Designing a nanobody against ribosome-binding factor A

An isoleucine on a helix of bacterial ribosome-binding factor A, our target, sits at the centre of this site, with all three of the starting nanobody's binding loops (CDR1, CDR2 and CDR3) gathered around it.

Target: MSRQQRISSLLKTEISTLLIKKINDDRIGFISITDIKLSSDLAHAWVYYSQIGNEQEKERTKKGLASATKFIHAELSKMIRYMSIPKLHFRFDESLEKGIKLSKKIDEISQ

Starting nanobody: QVQLVESGGGLVQAGGSLRLSCAVSGRNTDFALMGWFRQAPGKEREFVAGIIGVGGTTYVADSAKGRFTISRDNAKNSVYLQMDSLKPEDTALYYCAAALMFRAGKYPSEKVYIYWGQGTQVTVSS

Folding the sequences together gives this model.
């Protein structure tokens, strides 16, 4: 596994953990972190997430994640001291097939 | 279609140990969360322990901290709850649960879990 793949896997796990355990922002709806892509210089990390909901709910989640970014970066820097943590950029995952499957499952719990 | 089947429950004396297993069968899906909940007679179902993603971080309810450990074996599609230093208050029906997505800060809420097992009984005698 490449260095970038190892870092991506670590960040995916730790960002998900922070969102679940330490972020309490009601604007952030039901999401899953689907992928992390790193720039070649490791200065930037694009954090992809999937979500169900209408455009208003997606906009609220976007704002909530943006608001949480500084805190997440600081916490990662405390936990992972052997490297500089890339700047985090949350992006909605527009993968149609994944979104359809997740929407069906979320509909079951949103009744 | 996904099924969760719990096993390993039983009768144990206070101070004893049990290891619960949760077998995941059906179409393999990456779950954001897997967890254990329990329900004692006349009480609401409560969170016990959870694990984030494949090989992820674990978390345990305050009532079980230091006594219970959750783990996951992806090769066997199984999640485990090791319960040590058991108390009569731990007597309950224990459920395995899974979630495809999470909501920030809501990991103990049963509302985020969409797959549930039928439960395995744990009875702790004094």
């Amino acid at each position: 596994m490449s260095r970038q793949q190892r870092i991506s896997s670590l960040l995916k796990t730790e960002i998900s953990t922070l969102l679940i355990k330490k972020i309490n922002d009601d604007r952030i709806g039901f999401i899953s972190i689907t992928d992390i892509k790193l720039s070649s210089d490791l200065a930037h990390a694009w954090v992809y997430y999937s979500q169900i909901g209408n455009e208003q709910e997606k906009e609220r989640t976007k704002k909530g994640l943006a608001s949480a970014t500084k805190f997440i970066h600081a916490e990662l820097s405390k936990m992972i001291r052997y490297m500089s943590i890339p700047k985090l950029h949350f992006r909605f995952d527009e993968s149609l097939e994944k979104g359809i499957k997740l929407s069906k499952k979320i509909d079951e719990i949103s009744q | 279609q996904v099924q969760l089947v719990e096993s390993g429950g039983g009768l144990v004396q206070a101070g004893g140990s049990l290891r619960l297993s949760c077998a995941v069968s059906g179409r393999n899906t990456d779950f954001a969360l897997m967890g254990w909940f329990r329900q004692a007679p006349g009480k609401e179902r409560e969170f016990v322990a959870g694990i984030i993603g494949v090989g992820g971080t674990t978390y345990v309810a305050d009532s079980a901290k230091g006594r219970f450990t959750i783990s996951r074996d992806n090769a066997k599609n199984s999640v485990y709850l090791q319960m040590d230093s058991l108390k009569p208050e731990d007597t309950a029906l224990y459920y395995c649960a899974a979630a495809l997505m999470f909501r920030a800060g809501k990991y103990p809420s049963e509302k985020v879990y969409i797959y549930w097992g039928q439960g395995t009984q744990v009875t702790v005698s004094s």

Residues are numbered sequentially along each chain, not by an antibody scheme. All structures and outcomes here are a model's predictions, plausible but never measured. Each candidate mutates the nanobody and is compared with its parent, the best design so far; only improvements carry forward.

Q: How do Y107L and I114T, both in CDR3, alter the interaction with the target?

A: The predicted interaction is diminished. Tyr107 lies against target Ile20 and Lys21, whereas leucine reaches only Ile20. Threonine gives up Ile114's contact with target Lys105. A new backbone hydrogen bond between binder Val54 and target Thr13 apparently does not compensate.

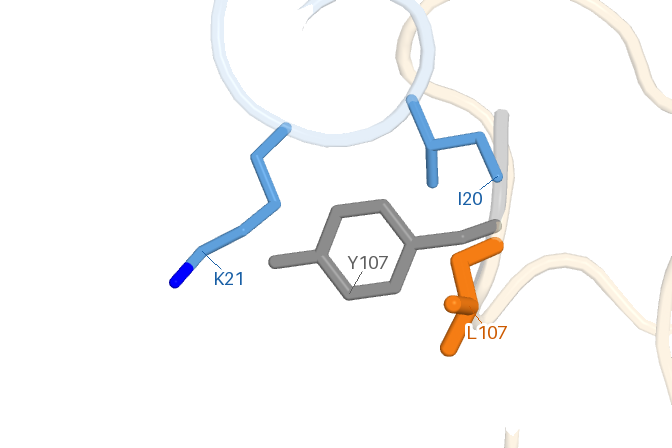
Y107L, old side chain gray and new orange, beside target Ile20 and Lys21 in blue. Each close-up shows one of several predicted models, with close polar atoms joined by dashes; the discussion ignores those that don't recur across predictions.

Q: Any binding penalty from L100K and Y107H in CDR3?

A: Yes, a large predicted one. Leu100 grazes target Ser32 and Leu102, while Tyr107 covers target Ile20 and Lys21. More polar replacements may suit these surfaces poorly, but the model cannot place this candidate reliably.

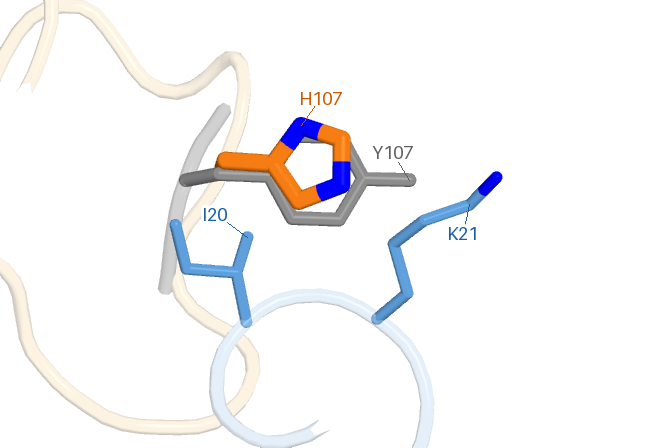
Y107H beside target Ile20 and Lys21.

Q: Would the CDR3 candidate with F102Y and K106N bind less well?

A: Yes, far less well in the prediction, with no dependable bound structure. Phe102 nestles among target Ser16, Leu19, Ile20 and Ile31, where a hydroxyl may be costly to bury. Lys106 only brushes target Ile20, Asn24 and Asp26, though losing its charge could also matter.

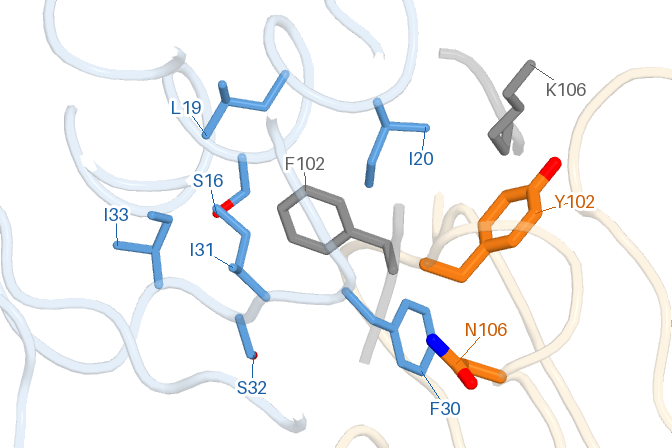
F102Y and K106N with target Ser16, Leu19, Ile20 and Ile31.

Q: What do G105F and Y115H in CDR3 do to the interaction?

A: They are predicted to diminish it greatly, and its geometry becomes uncertain. Gly105 hydrogen-bonds, backbone to backbone, with target Leu19, Ile20 and Ile23, an approach probably too close to admit a ring. Tyr115 has no lasting contact, but its mutation may contribute.

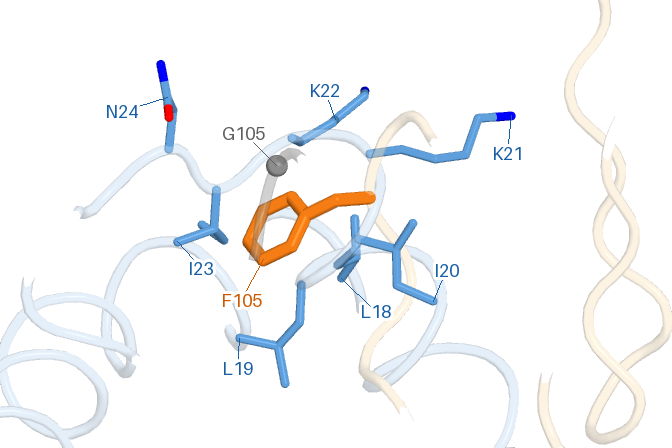
G105F laid onto the earlier design's pose, near target Leu19, Ile20 and Ile23.

Q: Does I114T alone carry a binding penalty?

A: None; it is a predicted bonus, and this becomes the best design so far. The CDR3 residue loses its contact with target Lys105 and gains none, so contacts do not explain the improvement. Since the same mutation loses when paired with Y107L, that earlier loss points to the leucine.

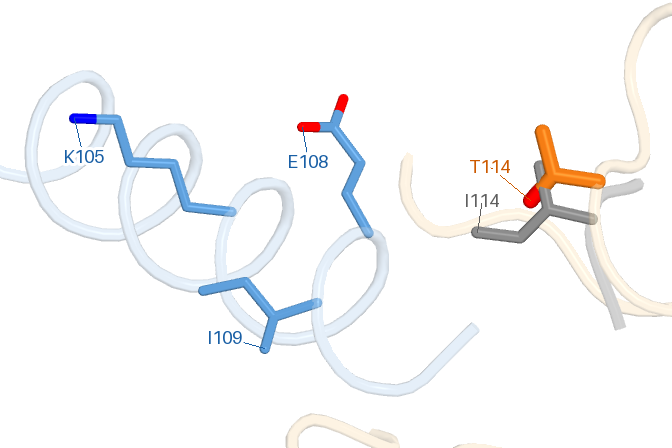
I114T near target Lys105, Glu108 and Ile109.

Q: Would adding T57I in CDR2 and Y107F in CDR3 weaken binding?

A: Yes, greatly, by prediction, and no convincing complex emerges. Thr57 touches and hydrogen-bonds to target Thr17; Tyr107 rests on target Ile20 and Lys21. Each mutation removes a hydroxyl, and either loss could be responsible.

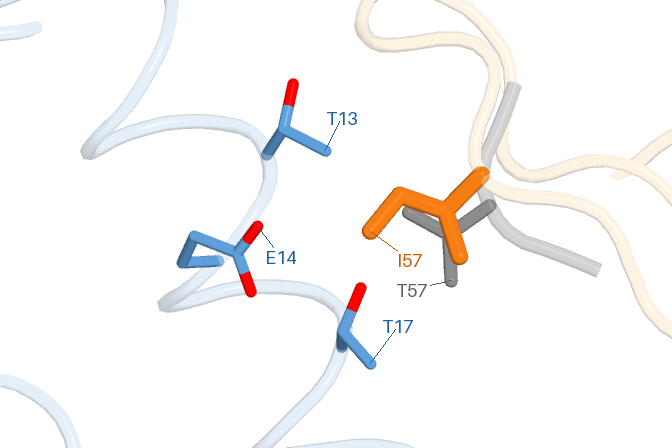
T57I beside target Thr13, Glu14 and Thr17.

Q: How do M101W and R103Y in CDR3 change the interaction?

A: The modelled interaction is much diminished, with no trustworthy placement. Met101 fits against target Phe30, Ile31, Ser50, Gln51 and Ile52. Arg103 leans on target Phe30 and hydrogen-bonds to the backbone of target Asp26. Rigid rings may be unable to follow these flexible side chains' paths.

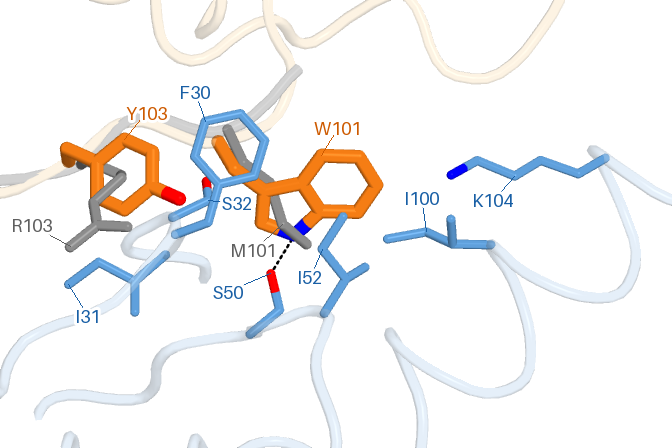
M101W and R103Y with target Phe30, Ile31, Ser50 and Ile52.

Q: Any cost to binding from Y115G in CDR3?

A: Yes, a predicted penalty. Neither tyrosine nor glycine holds a contact here, although binder Val54 loses touch with target Lys12. The effect is presumably indirect, perhaps because glycine loosens the base of the loop.

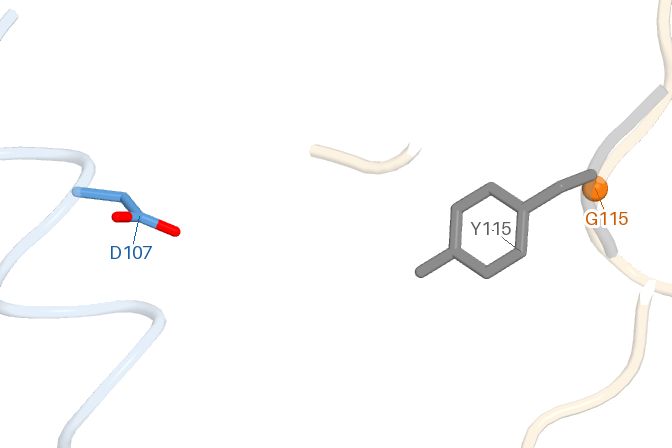
Y115G near target Asp107.

Q: Would the A104V candidate bind less well than the best design so far?

A: Yes, it is expected to bind far less well. In CDR3, Ala104 tucks its methyl against target Ile23 and Ile28. Branched valine probably overfills the space, though there is no reliable structure to confirm it.

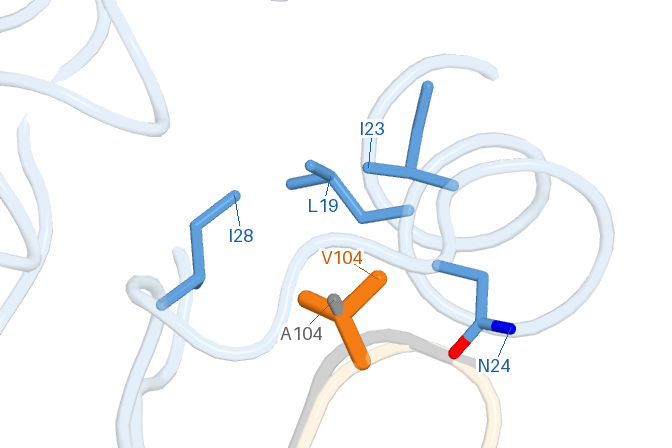
A104V among target Leu19, Ile23, Asn24 and Ile28.

Q: How does Y59S in CDR2 affect the interaction?

A: The computed interaction is sharply diminished. Tyr59 lies against target Lys21, which serine hardly reaches, suggesting that the lysine's hydrocarbon stem needs cover. Binder Val54 also loses target Lys12, while binder Arg103 picks up target Gly29.

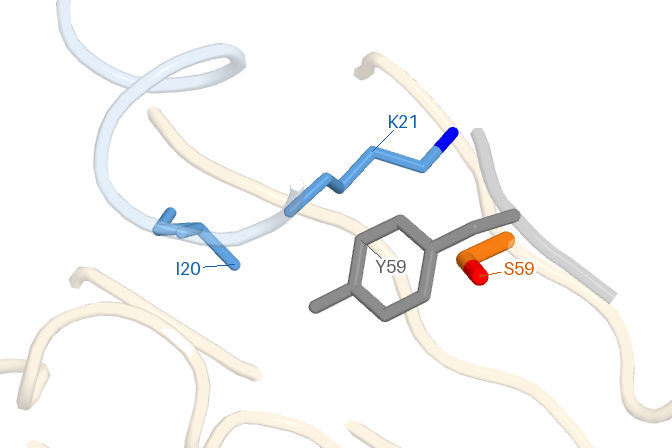
Y59S beside target Ile20 and Lys21.

Q: Any binding penalty from V54T in CDR2 with Y107M in CDR3?

A: Yes, a heavy one is predicted. Val54 sits against target Lys12 and Thr13, but threonine only skims Ser9 and Thr13. Methionine keeps target Ile20 and drops Lys21. Binder Phe102 gains target Ser16, yet binder Lys106 loses its hydrogen bond to target Asn24 and salt bridge to Asp26. Either mutation may contribute.

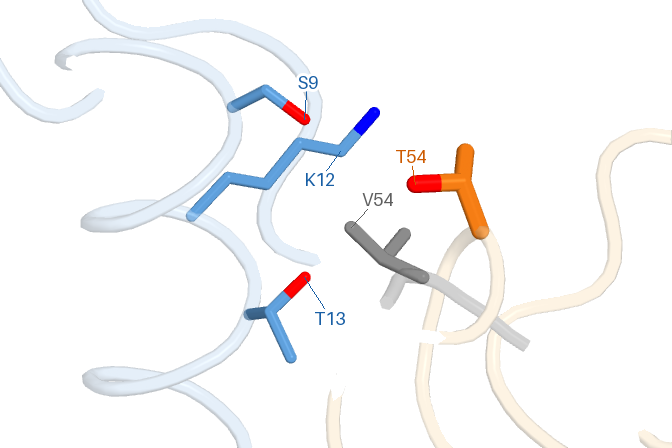
V54T near target Ser9, Lys12 and Thr13.

Q: Would V54E in CDR2 with A104I in CDR3 bind less well?

A: Yes, far less well according to the model, which settles on no clear arrangement. Glutamate puts a charge where valine meets target Lys12 and Thr13. Isoleucine may crowd alanine's niche at target Ile23 and Ile28, echoing A104V.

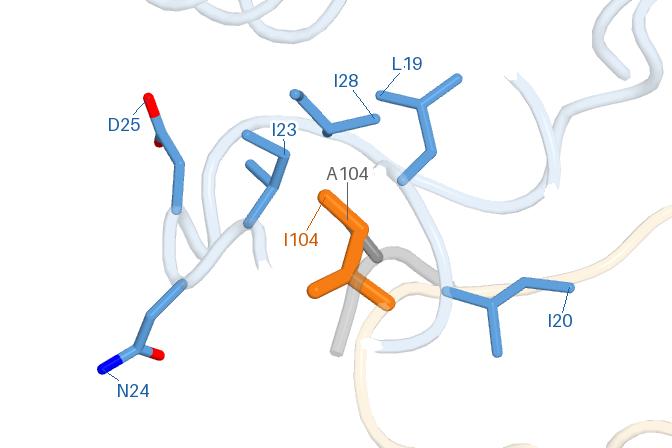
A104I among target Leu19, Ile23 and Ile28.

Q: What does F102S in CDR3 do to the interaction?

A: It greatly diminishes the predicted interaction, leaving the nanobody's position unresolved. Phe102 presses on target Leu19, Ile20 and Ile31 and pairs its backbone with Ile31's. Small, polar serine presumably leaves that hydrophobic patch unfilled.

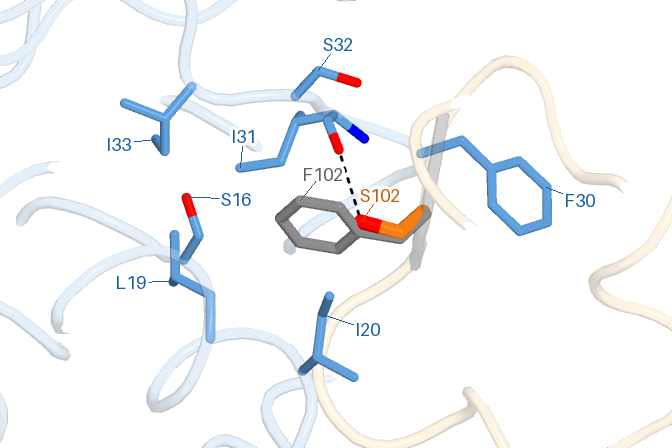
F102S with target Leu19, Ile20 and Ile31.

Q: Is there a binding penalty for Y59N in CDR2?

A: Yes, a large computed penalty, with no credible bound geometry. Asparagine, short and polar like serine, probably cannot replace the broad surface that Tyr59 offers target Lys21.

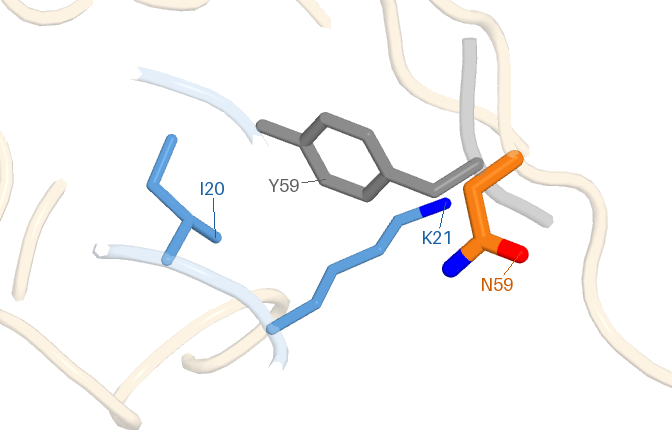
Y59N beside target Ile20 and Lys21.

Q: Would T58S in CDR2 with Y107N in CDR3 hold the target less well?

A: Yes, predicted binding is far weaker. Serine, like Thr58, merely grazes target Lys21. Asparagine retains target Ile20 but loses Lys21, and binder Lys106 loses its hydrogen bond to target Asn24, although binder Phe102 gains target Ser16. The resemblance to Y107L makes Y107N the likelier cause.

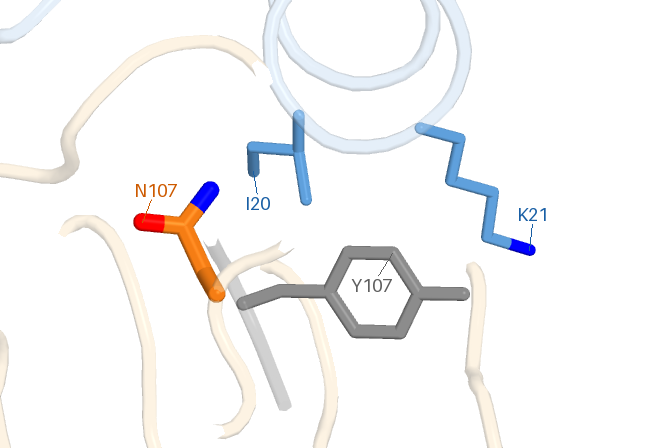
Y107N beside target Ile20 and Lys21.

Q: How does R103Q in CDR3 alter the interaction?

A: The modelled interaction is greatly diminished. Glutamine keeps target Phe30 and adds Gly29, but lacks arginine's hydrogen bond to the target Asp26 backbone. Binder Thr57 also loses packing against target Thr17, and binder Lys106 its bond to target Asn24. Arginine's reach seems to secure this loop.

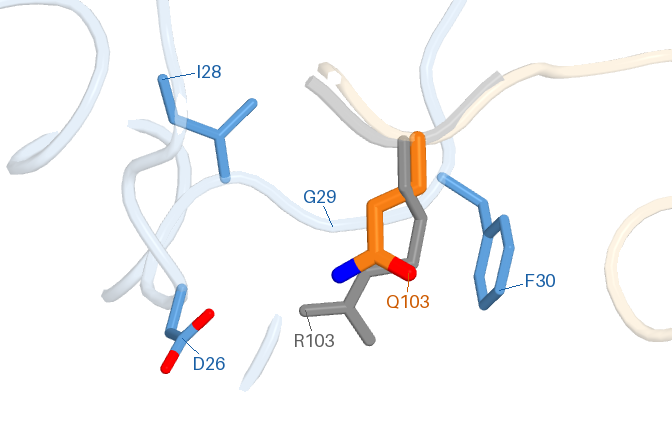
R103Q with target Asp26, Ile28, Gly29 and Phe30.

Q: Any binding penalty from L100F and F102L in CDR3?

A: Yes, a steep one is expected. Leu100 only skims target Ser32, whereas phenylalanine engages target Ile100, and binder Arg103 gains target Gly29. Leucine at 102 keeps target Ile20, Ile31 and the backbone bond but misses Leu19, and Leu33 in CDR1 loses target Ile20. Gains at the edge may not repay a looser centre.

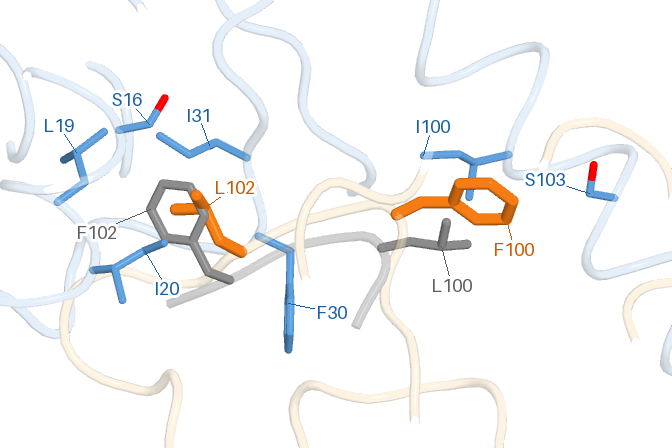
F102L and L100F with target Leu19, Ile20, Ile31 and Ile100.

Q: Would Y59L in CDR2 with Y115F in CDR3 bind less well?

A: No, it is predicted to bind better, and both mutations are kept. Leucine preserves tyrosine's contact with target Lys21, suggesting that a sizeable nonpolar surface suffices. Position 115 still has no lasting contact, and binder Arg103 gains target Gly29. We cannot credit either mutation alone.

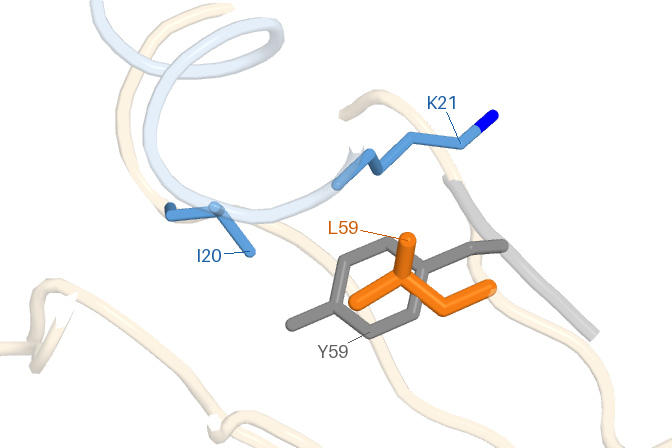
Y59L beside target Ile20 and Lys21.

The best design overall carries Y59L, I114T and Y115F. It is predicted to bind far better than the start, with a confidently modelled interface.

Final nanobody: QVQLVESGGGLVQAGGSLRLSCAVSGRNTDFALMGWFRQAPGKEREFVAGIIGVGGTTLVADSAKGRFTISRDNAKNSVYLQMDSLKPEDTALYYCAAALMFRAGKYPSEKVYTFWGQGTQVTVSS

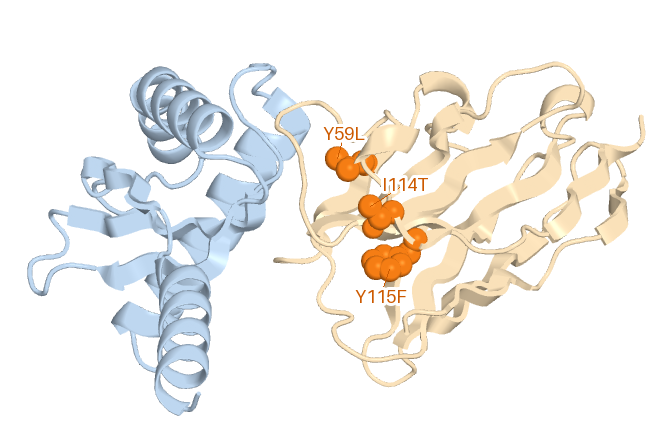
The final complex, target pale blue and binder pale orange, with Y59L, I114T and Y115F as orange spheres.

What, then, does this target want? The predictions favor a closely fitted CDR3: Phe102 filling the patch at target Leu19, Ile20 and Ile31, small Ala104 against target Ile23 and Ile28, and Tyr107 over target Ile20. Arg103 bonds to the target backbone at Asp26 and Ile28. Flexible Met101, backbone-bonding Gly105 and Lys106, which pairs with target Asp26, also carry the interface, though they are mutated only alongside other positions.

In CDR2, the predictions favor keeping Val54 and Thr57 against the target helix, with leucine or tyrosine at 59 covering target Lys21. Away from direct contact, they favor threonine at 114 and a ring over glycine at 115. They disfavor extra bulk at 104 and probably 105, short polar residues at 59 or 102, and shorter side chains at 103 or 107.